Target, a tail assembly chaperone from Typhavirus: MITVEPGRAKDPAHVKSIWIHRPDHLPQLVGVLVKRVGTGDERTGWTIELTPQLQDRLTDQQKLHLKHVTGRFPNRTEGEHGAAVVVGMLLSWWMANQLPRNTFDDLETAVR

Starting binder, a 112-residue nanobody (VHH): EVQLVESGGGLVQAGGSLRLSCVASGIIVSRYLLAWYRQPPGNERDWVATIFRDNIDYADSVKGRFTVSRDNAKNTLYLQMNSLEPEDTATYYCWDYFTRIWGQGTLVTVSS

Co-folded model of the target and the binder:
């Protein structure tokens, strides 16, 4: 779930933080939705980029499933919808014990 | 534990060139989503450029004049600034999107 976190500094231009909200846990940063600004033939669009730590913990099959819901989105709103799907998939895997219980523990944590 | 240290700022005449450095510790620059931002005197921080893996995006105001590169052995991000204009006067910062850490900045002053 994408949320605006109390007490967090505003995201700088061209980025939106993506936070996972697990029951009884403070929100933790799983990635960013970033505006890509092309040069030459590239078009402006938004991509979802997960933290390196989280990427290292996903199986090849999980990465394949994420690939189907990610890409270069035409605007921020579509990117935010894609990010919500990604967070939902991560949460579902964690709740079903398809990710280790400590998968998110060392990620940046929202302030209280 | 994560630190970003900018250097290379100074006074330069319009039309001149300058190379800034951002030395990172606690992260690996080749795996992280990093950016250059700048803060003109009395203004908010503006996005300059983003680098992630093999992709570099630039703000329209600096395209063709500024080049981002990195030296993985030194864990360092560079900003080569050419054809400098007085409007480029600012404190330049590097930013790590995943840990949300700013460096302390390096001042660039472009005189006419």
């Amino acid at each position: 779930m994408i949320t605006v976190e109390p007490g967090r500094a505003k995201d700088p231009a061209h980025v939106k933080s993506i936070w996972i909200h697990r029951p009884d846990h403070l929100p933790q940063l799983v990635g960013v939705l970033v505006k890509r600004v092309g040069t030459g033939d590239e078009r402006t669009g938004w991509t979802i980029e997960l933290t390196p730590q989280l990427q290292d913990r996903l199986t090849d099959q999980q990465k394949l499933h994420l690939k189907h819901v990610t890409g270069r989105f035409p605007n921020r709103t579509e990117g935010e919808h894609g990010a919500a799907v990604v967070v939902g998939m991560l949460l579902s895997w964690w709740m079903a014990n398809q990710l280790p219980r400590n998968t998110f523990d060392d990620l940046e944590t929202a302030v209280r | 534990e994560v630190q970003l240290v900018e250097s290379g700022g100074g006074l330069v005449q319009a039309g001149g060139s300058l190379r800034l450095s951002c030395v990172a510790s606690g992260i690996i620059v080749s795996r992280y989503l990093l950016a250059w931002y700048r803060q003109p005197p009395g203004n908010e921080r503006d996005w300059v450029a983003t680098i992630f893996r093999d992709n570099i995006d630039y703000a329209d105001s600096v395209k063709g004049r500024f080049t981002v590169s990195r030296d993985n052995a030194k864990n360092t991000l560079y900003l080569q600034m050419n054809s400098l204009e007085p409007e480029d006067t600012a404190t330049y910062y590097c930013w790590d999107y995943f840990t949300r850490i700013w460096g302390q900045g390096t001042l660039v002053t472009v005189s006419s």

The site spans a set of target strands, including Val15, Trp19, Val32, Val34, Arg36 and Glu49, their neighboring loops, and a helix carrying Pro52, Gln53 and Asp56. In the starting complex, the nanobody's CDR1 meets the helix, CDR2 lies against Arg36 and Glu49, and CDR3 covers the strand valines. Nanobody numbering is sequential.

All structures are computed, and every statement about binding comes from a prediction for the interface, not from measurement. Each variant is made from and compared with the reference, the best design up to that point. Mutations are always in the binder.

## Variant 1

Ile28→Pro in CDR1 and Tyr97→Glu in CDR3 are together predicted to be beneficial. Position 28 has no steady target contact before or after. Tyr97 packs on target Val15, Val32 and Val34, whereas Glu97 keeps Val15 and forms a salt bridge with target Arg8. The pose shifts: binder Thr50 gains a hydrogen bond to target His14 and binder Asn55 engages target Arg36 and Val37, while binder Tyr37 leaves target Pro12 and Ala13. The new charge pair is a plausible cause, although neither mutation is isolated. Both are carried into the new reference.

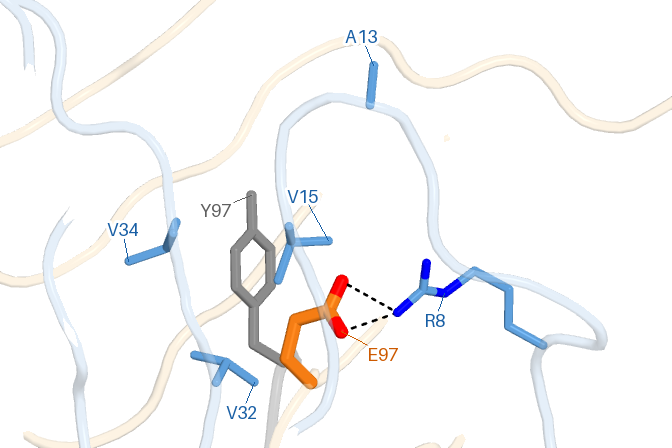
Tyr97→Glu, with the old side chain in gray, the new one in orange, and target residues including Arg8, Val15, Val32 and Val34 in blue. These views use one predicted model apiece and draw its polar contacts as dashes; only those that persist from model to model count as bonds in the text.

## Variant 2

With Tyr32→Trp in CDR1, the predicted effect is strongly negative. Tyr32 packs on target Pro52 and hydrogen-bonds to target Gln53. The variant cannot be placed reliably, perhaps because the larger indole does not fit beside the helix.

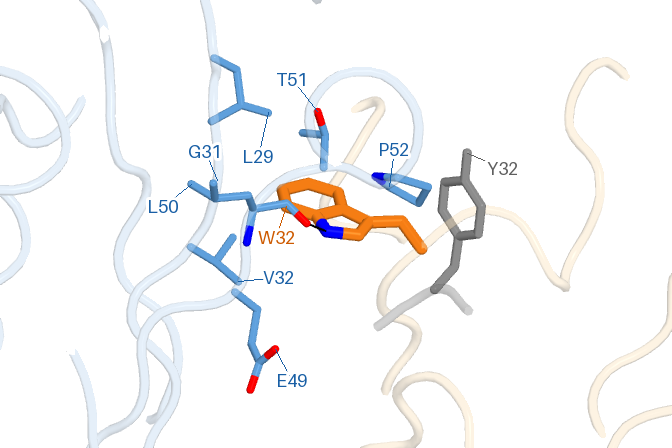
Tyr32→Trp with target Val32, Glu49, Thr51 and Pro52.

## Variant 3

Asn55→Trp in CDR2, combined with Glu97→Lys, scores far below the reference. Trp55 packs on target Val34 and Arg36 but lacks the asparagine's hydrogen bond to the target Val37 backbone. Lys97 trades target Arg8 for a salt bridge with Asp11, also reaching Ser17, Leu29 and Val32, and the pose shifts. These new contacts apparently do not replace the old ones, though either mutation could be responsible.

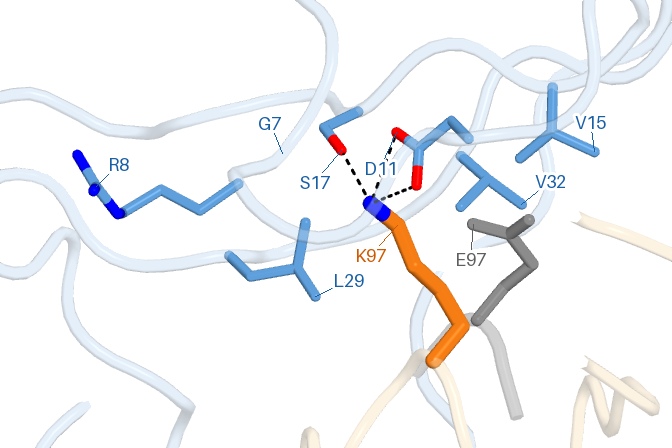
Glu97→Lys with target Arg8, Asp11, Ser17, Leu29 and Val32.

## Variant 4

Asn55→Ser with Glu97→Asp is predicted to be highly deleterious, and no dependable pose emerges. Both substitutions keep the polar character but shorten the side chain. Ser55 may fall short of the target Val37 backbone, or Asp97 of target Arg8; the two possibilities cannot be separated.

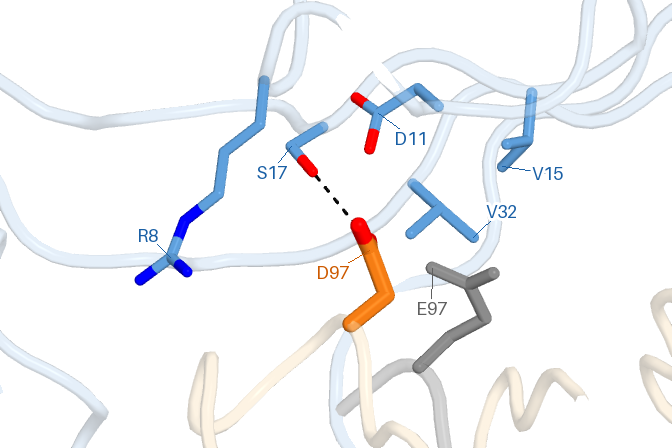
Glu97→Asp with target Arg8, Asp11 and Val15.

## Variant 5

When Tyr32→Asn accompanies the reversion Glu97→Tyr, the modelled interaction gets weaker. Asn32 only grazes target Pro52 and makes no hydrogen bond to Gln53. Tyr97 packs on target Val15 but cannot form the salt bridge with Arg8. Binder Leu33 also loses target Val34, and binder Thr50 its hydrogen bond to target His14. The result fits a useful role for Glu97 without isolating it.

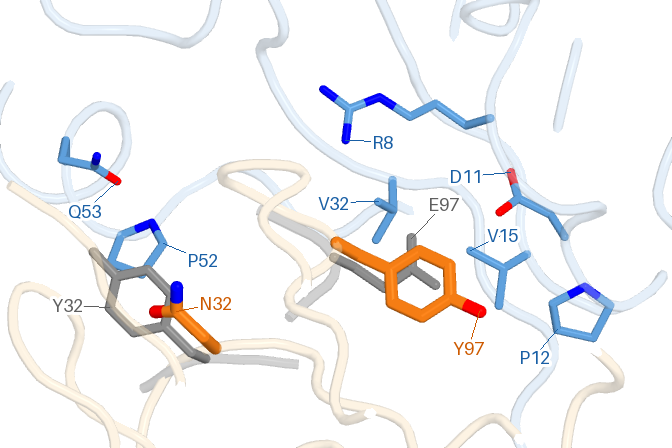
Glu97→Tyr and Tyr32→Asn with target Arg8, Val15, Pro52 and Gln53.

## Variant 6

The Arg100→Pro variant, in CDR3, is predicted to bind much more weakly. Although it lies near the like-charged target Arg8, Arg100 forms a salt bridge with target Glu5, hydrogen-bonds to Ser17 and packs on Trp19 and Leu29. Pro100 touches only target Arg8 and Glu108. Proline lacks the reach and charge of arginine and constrains the backbone, any of which could explain the loss.

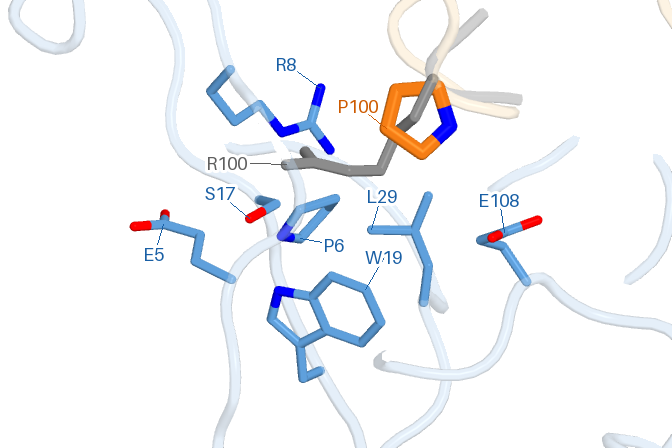
Arg100→Pro with target Glu5, Arg8, Ser17, Trp19, Leu29 and Glu108.

## Variant 7

Trp95→Asp in CDR3 has a large negative predicted effect. Trp95 packs on target Arg8, but Asp95 makes no steady contact despite its complementary charge. The pose shifts, binder Glu97 loses its salt bridge, and binder Arg100 leaves target Ser17 and Trp19. The indole may hold the target arginine where Glu97 can reach it, or support the shape of CDR3.

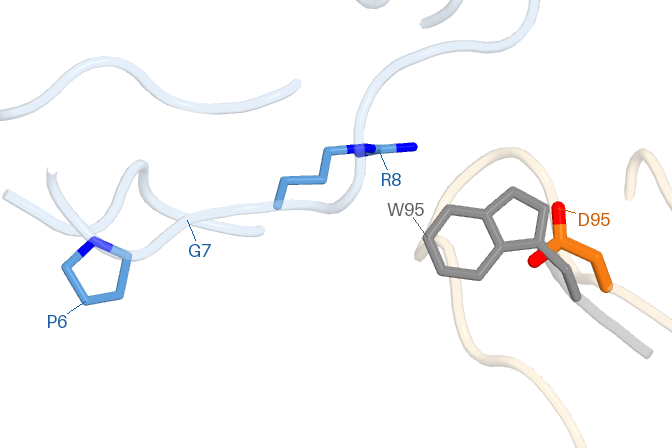
Trp95→Asp with target Pro6, Gly7 and Arg8.

## Variant 8

Leu33→Phe in CDR1 and Phe98→Gln in CDR3 together score far below the reference, leaving the binding mode uncertain. In the reference, Leu33 packs on target Val34, and Phe98 fits against target Gly31, Val32 and the stretch from Glu49 to Pro52. A polar amide is probably a poor substitute for that ring, but added bulk at position 33 may also contribute.

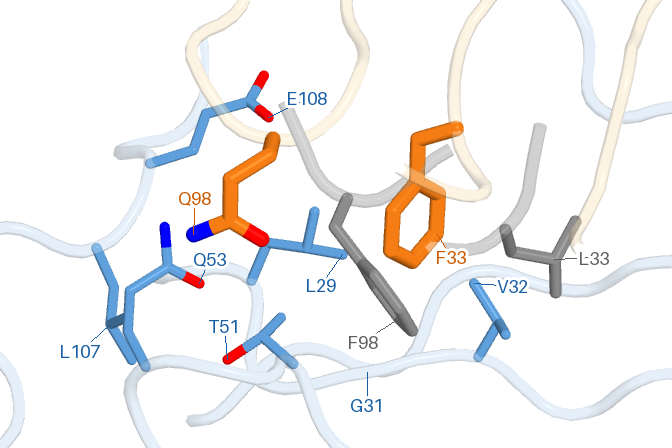
Phe98→Gln and Leu33→Phe with target Leu29, Gly31, Val32 and Thr51.

## Variant 9

Tyr32→Leu is predicted to be neutral. Leu32 gives up the contacts with target Pro52 and Gln53, and binder Phe98 loses target Gly31. Meanwhile, binder Ile27 picks up target Pro52 and binder Trp102 packs on target Arg8, possibly compensating. The tyrosine's contacts thus appear dispensable, which suggests that the trouble with tryptophan is its bulk. The reference keeps Tyr32.

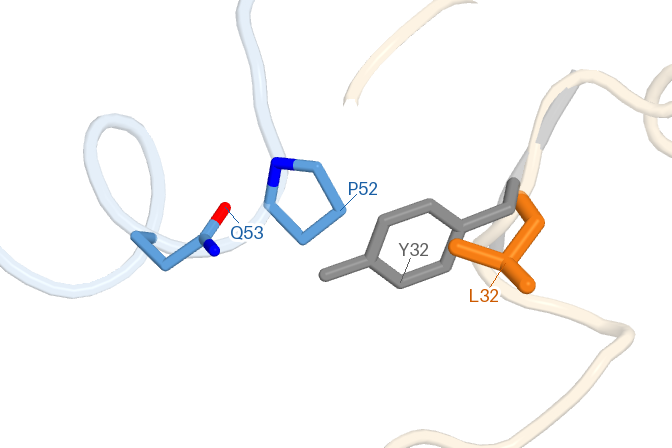
Tyr32→Leu with target Pro52 and Gln53.

## Variant 10

With Phe52→Met and Ile56→Asn, both in CDR2, the modelled interaction gets much weaker. Phe52 packs on target Glu49, whereas Met52 lies against target Val34 and Arg36. Position 56 has no steady target contact in either form. The pose shifts, binder Thr50 loses its hydrogen bond to target His14, and binder Asn55 leaves target Arg36 and Val37. Either mutation might disturb how the loop is seated.

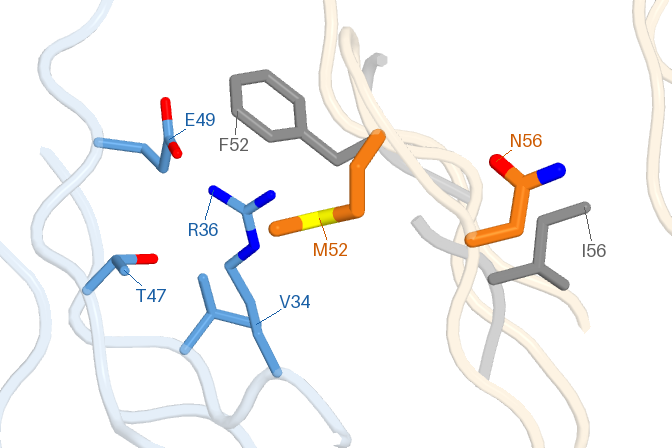
Phe52→Met and Ile56→Asn with target Val34, Arg36, Thr47 and Glu49.

## Variant 11

Arg31→Phe in CDR1 is predicted to be strongly deleterious, and the complex has no well-defined pose. Arg31 both packs on target Pro52 and forms a salt bridge with target Asp56. A rigid, uncharged ring cannot pair with the aspartate and may also fit poorly against the helix.

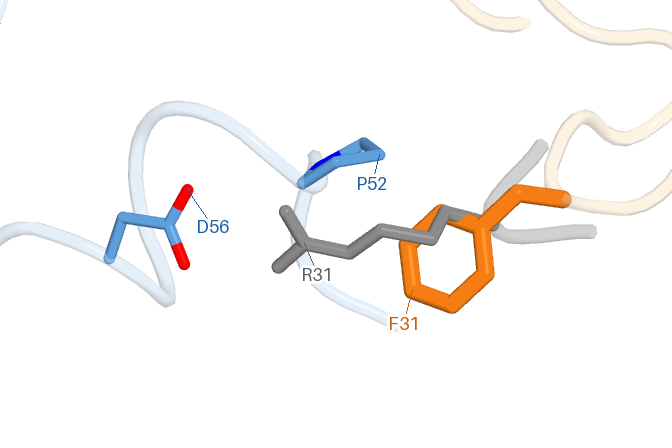
Arg31→Phe with target Pro52 and Asp56.

## Variant 12

On its own, Phe98→Leu scores far below the reference and yields no trustworthy placement. Leucine preserves hydrophobicity, so the target surface formed by Gly31, Val32 and Glu49 through Pro52 appears to need the size and flat shape of the ring as well.

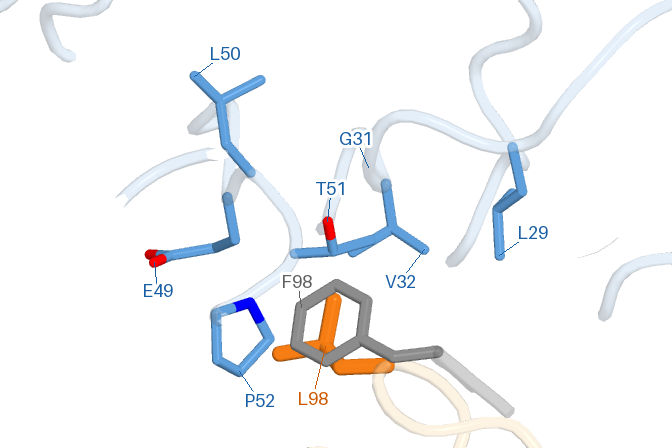
Phe98→Leu with target Gly31, Val32, Glu49, Leu50, Thr51 and Pro52.

## Variant 13

For Arg31→Leu, the predicted effect is negative. Leu31 makes only marginal contact with target Pro52, and the salt bridge to target Asp56 is gone. The penalty is smaller than with phenylalanine, but both results suggest that this position benefits from a long, positively charged side chain.

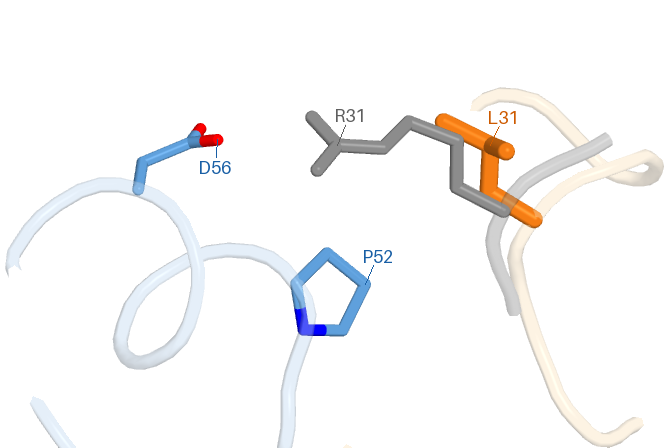
Arg31→Leu with target Pro52 and Asp56.

## Variant 14

The Phe52→Asn variant is predicted to bind more tightly. Asn52 packs on target Glu49, as the phenylalanine does. Elsewhere, binder Asp57 gains a salt bridge with target Lys35, and binder Arg100 loses its hydrogen bond to target Ser17. A small polar amide may suit the charged surroundings better than a ring and let CDR2 settle, although the direct contact alone does not explain the gain. This variant becomes the reference.

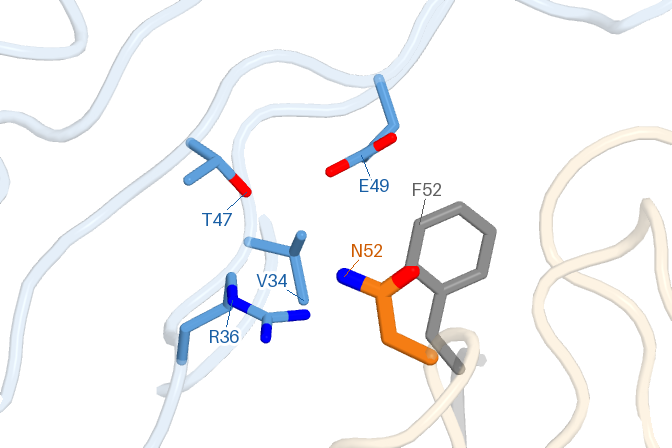
Phe52→Asn with target Val34, Arg36, Thr47 and Glu49.

## Variant 15

Asn52→Arg makes the modelled interaction much weaker, with no reliable pose. Arginine could in principle pair with target Glu49, but the adjacent binder Arg53 already does so, and target Arg36 is close. Crowding and excess positive charge are plausible causes.

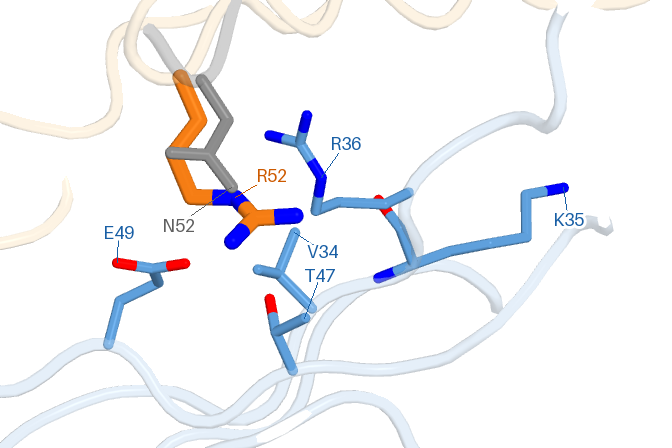
Asn52→Arg laid onto the reference pose, with target Lys35, Arg36 and Glu49.

## Variant 16

Together, Arg31→Val and Leu33→Phe are predicted to be highly deleterious, and the binder's placement is unresolved. Valine cannot form the salt bridge with target Asp56, while phenylalanine may crowd target Val34. Since Phe33 appears only alongside other mutations, its own cost is unknown.

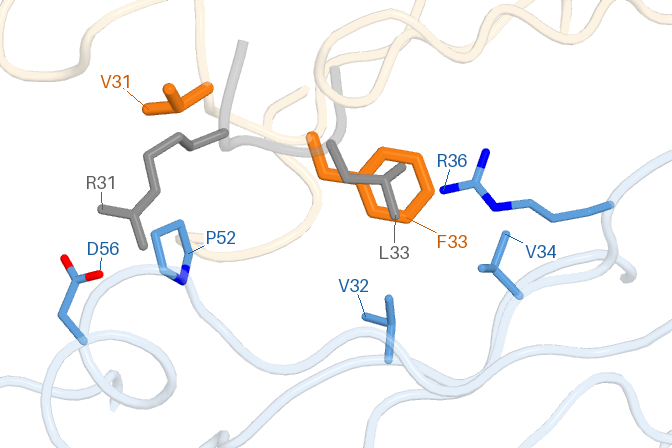
Leu33→Phe and Arg31→Val with target Val34, Pro52 and Asp56.

## Variant 17

The CDR3 pair Thr99→Leu and Arg100→Tyr scores far below the reference and gives no convincing pose. In the reference, Thr99 only brushes target Glu108, while Arg100 packs on target Trp19, Leu29 and Glu108. Tyrosine may fail to reproduce the flexible arginine's fit, though the leucine could equally be responsible.

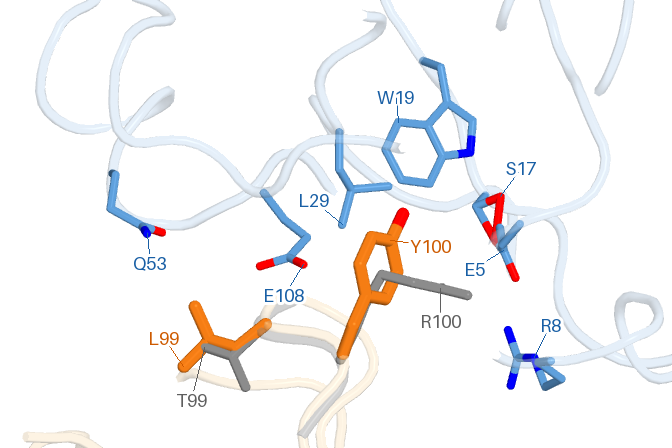
Arg100→Tyr and Thr99→Leu laid onto the reference pose, with target Arg8, Trp19, Leu29 and Glu108.

## Variant 18

Thr99→Ile alone has a strongly negative predicted effect. Ile99 makes only glancing contact with target Gln53 and Glu108, and binder Arg100 even gains a salt bridge with target Asp11 and a hydrogen bond to Ser17. The contacts do not account for the outcome. The threonine hydroxyl may matter for loop conformation or solvation.

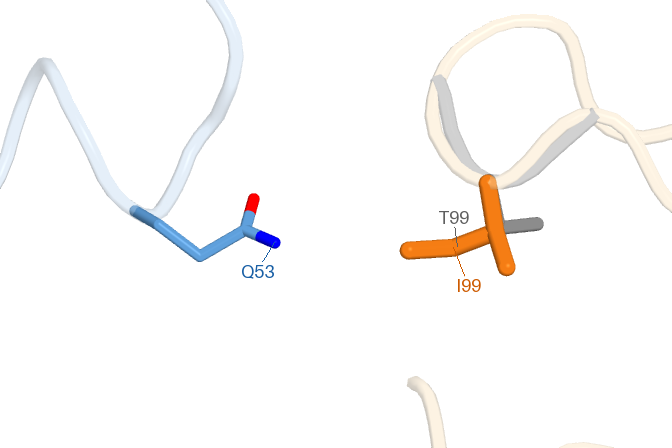
Thr99→Ile with target Gln53.

## Variant 19

With Asn55→Tyr and Asp57→Ser in CDR2, the binder is predicted to bind far more weakly. Tyr55 still packs on target Arg36 but lacks the hydrogen bond to the Val37 backbone. Ser57 loses the salt bridge with target Lys35 and only skims Lys35, Arg36 and Val37. Removing both polar anchors probably loosens the loop, although their separate contributions are unknown.

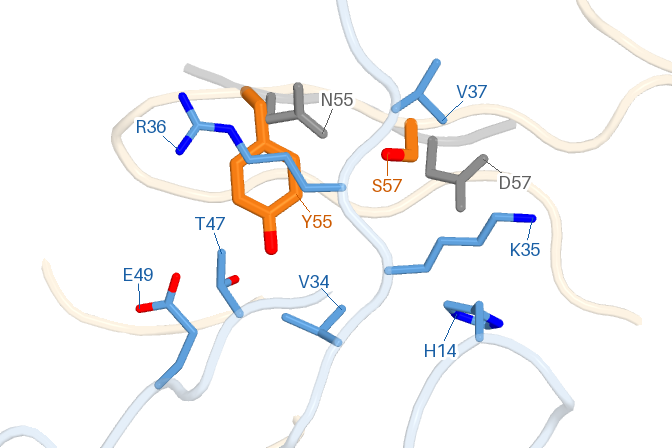
Asn55→Tyr and Asp57→Ser with target Lys35, Arg36 and Val37.

## Final design and target preferences

The best design overall is variant 14, which carries Ile28→Pro, Phe52→Asn and Tyr97→Glu. It scores far above the starting nanobody, and its interface is predicted with confidence.

Final sequence: EVQLVESGGGLVQAGGSLRLSCVASGIPVSRYLLAWYRQPPGNERDWVATINRDNIDYADSVKGRFTVSRDNAKNTLYLQMNSLEPEDTATYYCWDEFTRIWGQGTLVTVSS

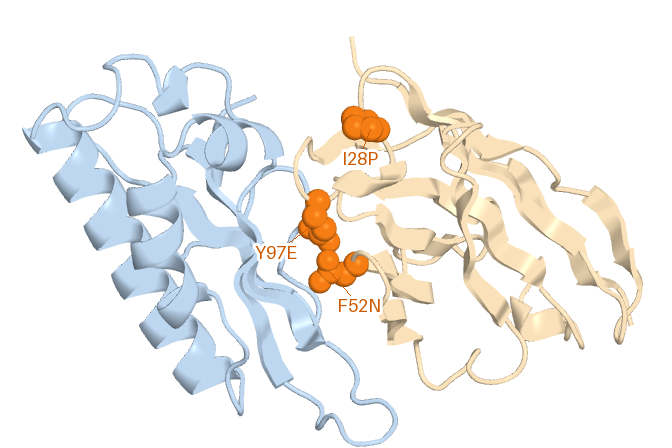
The final complex, with the target in pale blue, the binder in pale orange, and side chains that differ from the start as orange spheres.

The predictions favor an aromatic core surrounded by well-placed charges. In CDR3, they favor Phe98 against target Gly31, Val32 and Glu49 through Pro52, Trp95 against target Arg8, and a long arginine at position 100 reaching target Trp19 and Leu29. Glu97, paired with target Arg8, also appears favorable, although it is never changed alone.

In CDR1, the preference is for Arg31 opposite target Asp56, while position 32 accepts tyrosine or leucine. In CDR2, a small polar asparagine is favored at position 52 beside target Glu49. On the evidence of paired mutations only, it also seems best to keep Asn55 for the target Val37 backbone, Asp57 for target Lys35, and Leu33 for target Val34.

The predictions argue against hydrophobic residues at binder position 31, tryptophan at 32, arginine at 52, aspartate at 95 and proline at 100. Even the seemingly mild Phe98→Leu and Thr99→Ile are strongly disfavored, so neither similar chemistry nor sparse target contact makes a substitution safe.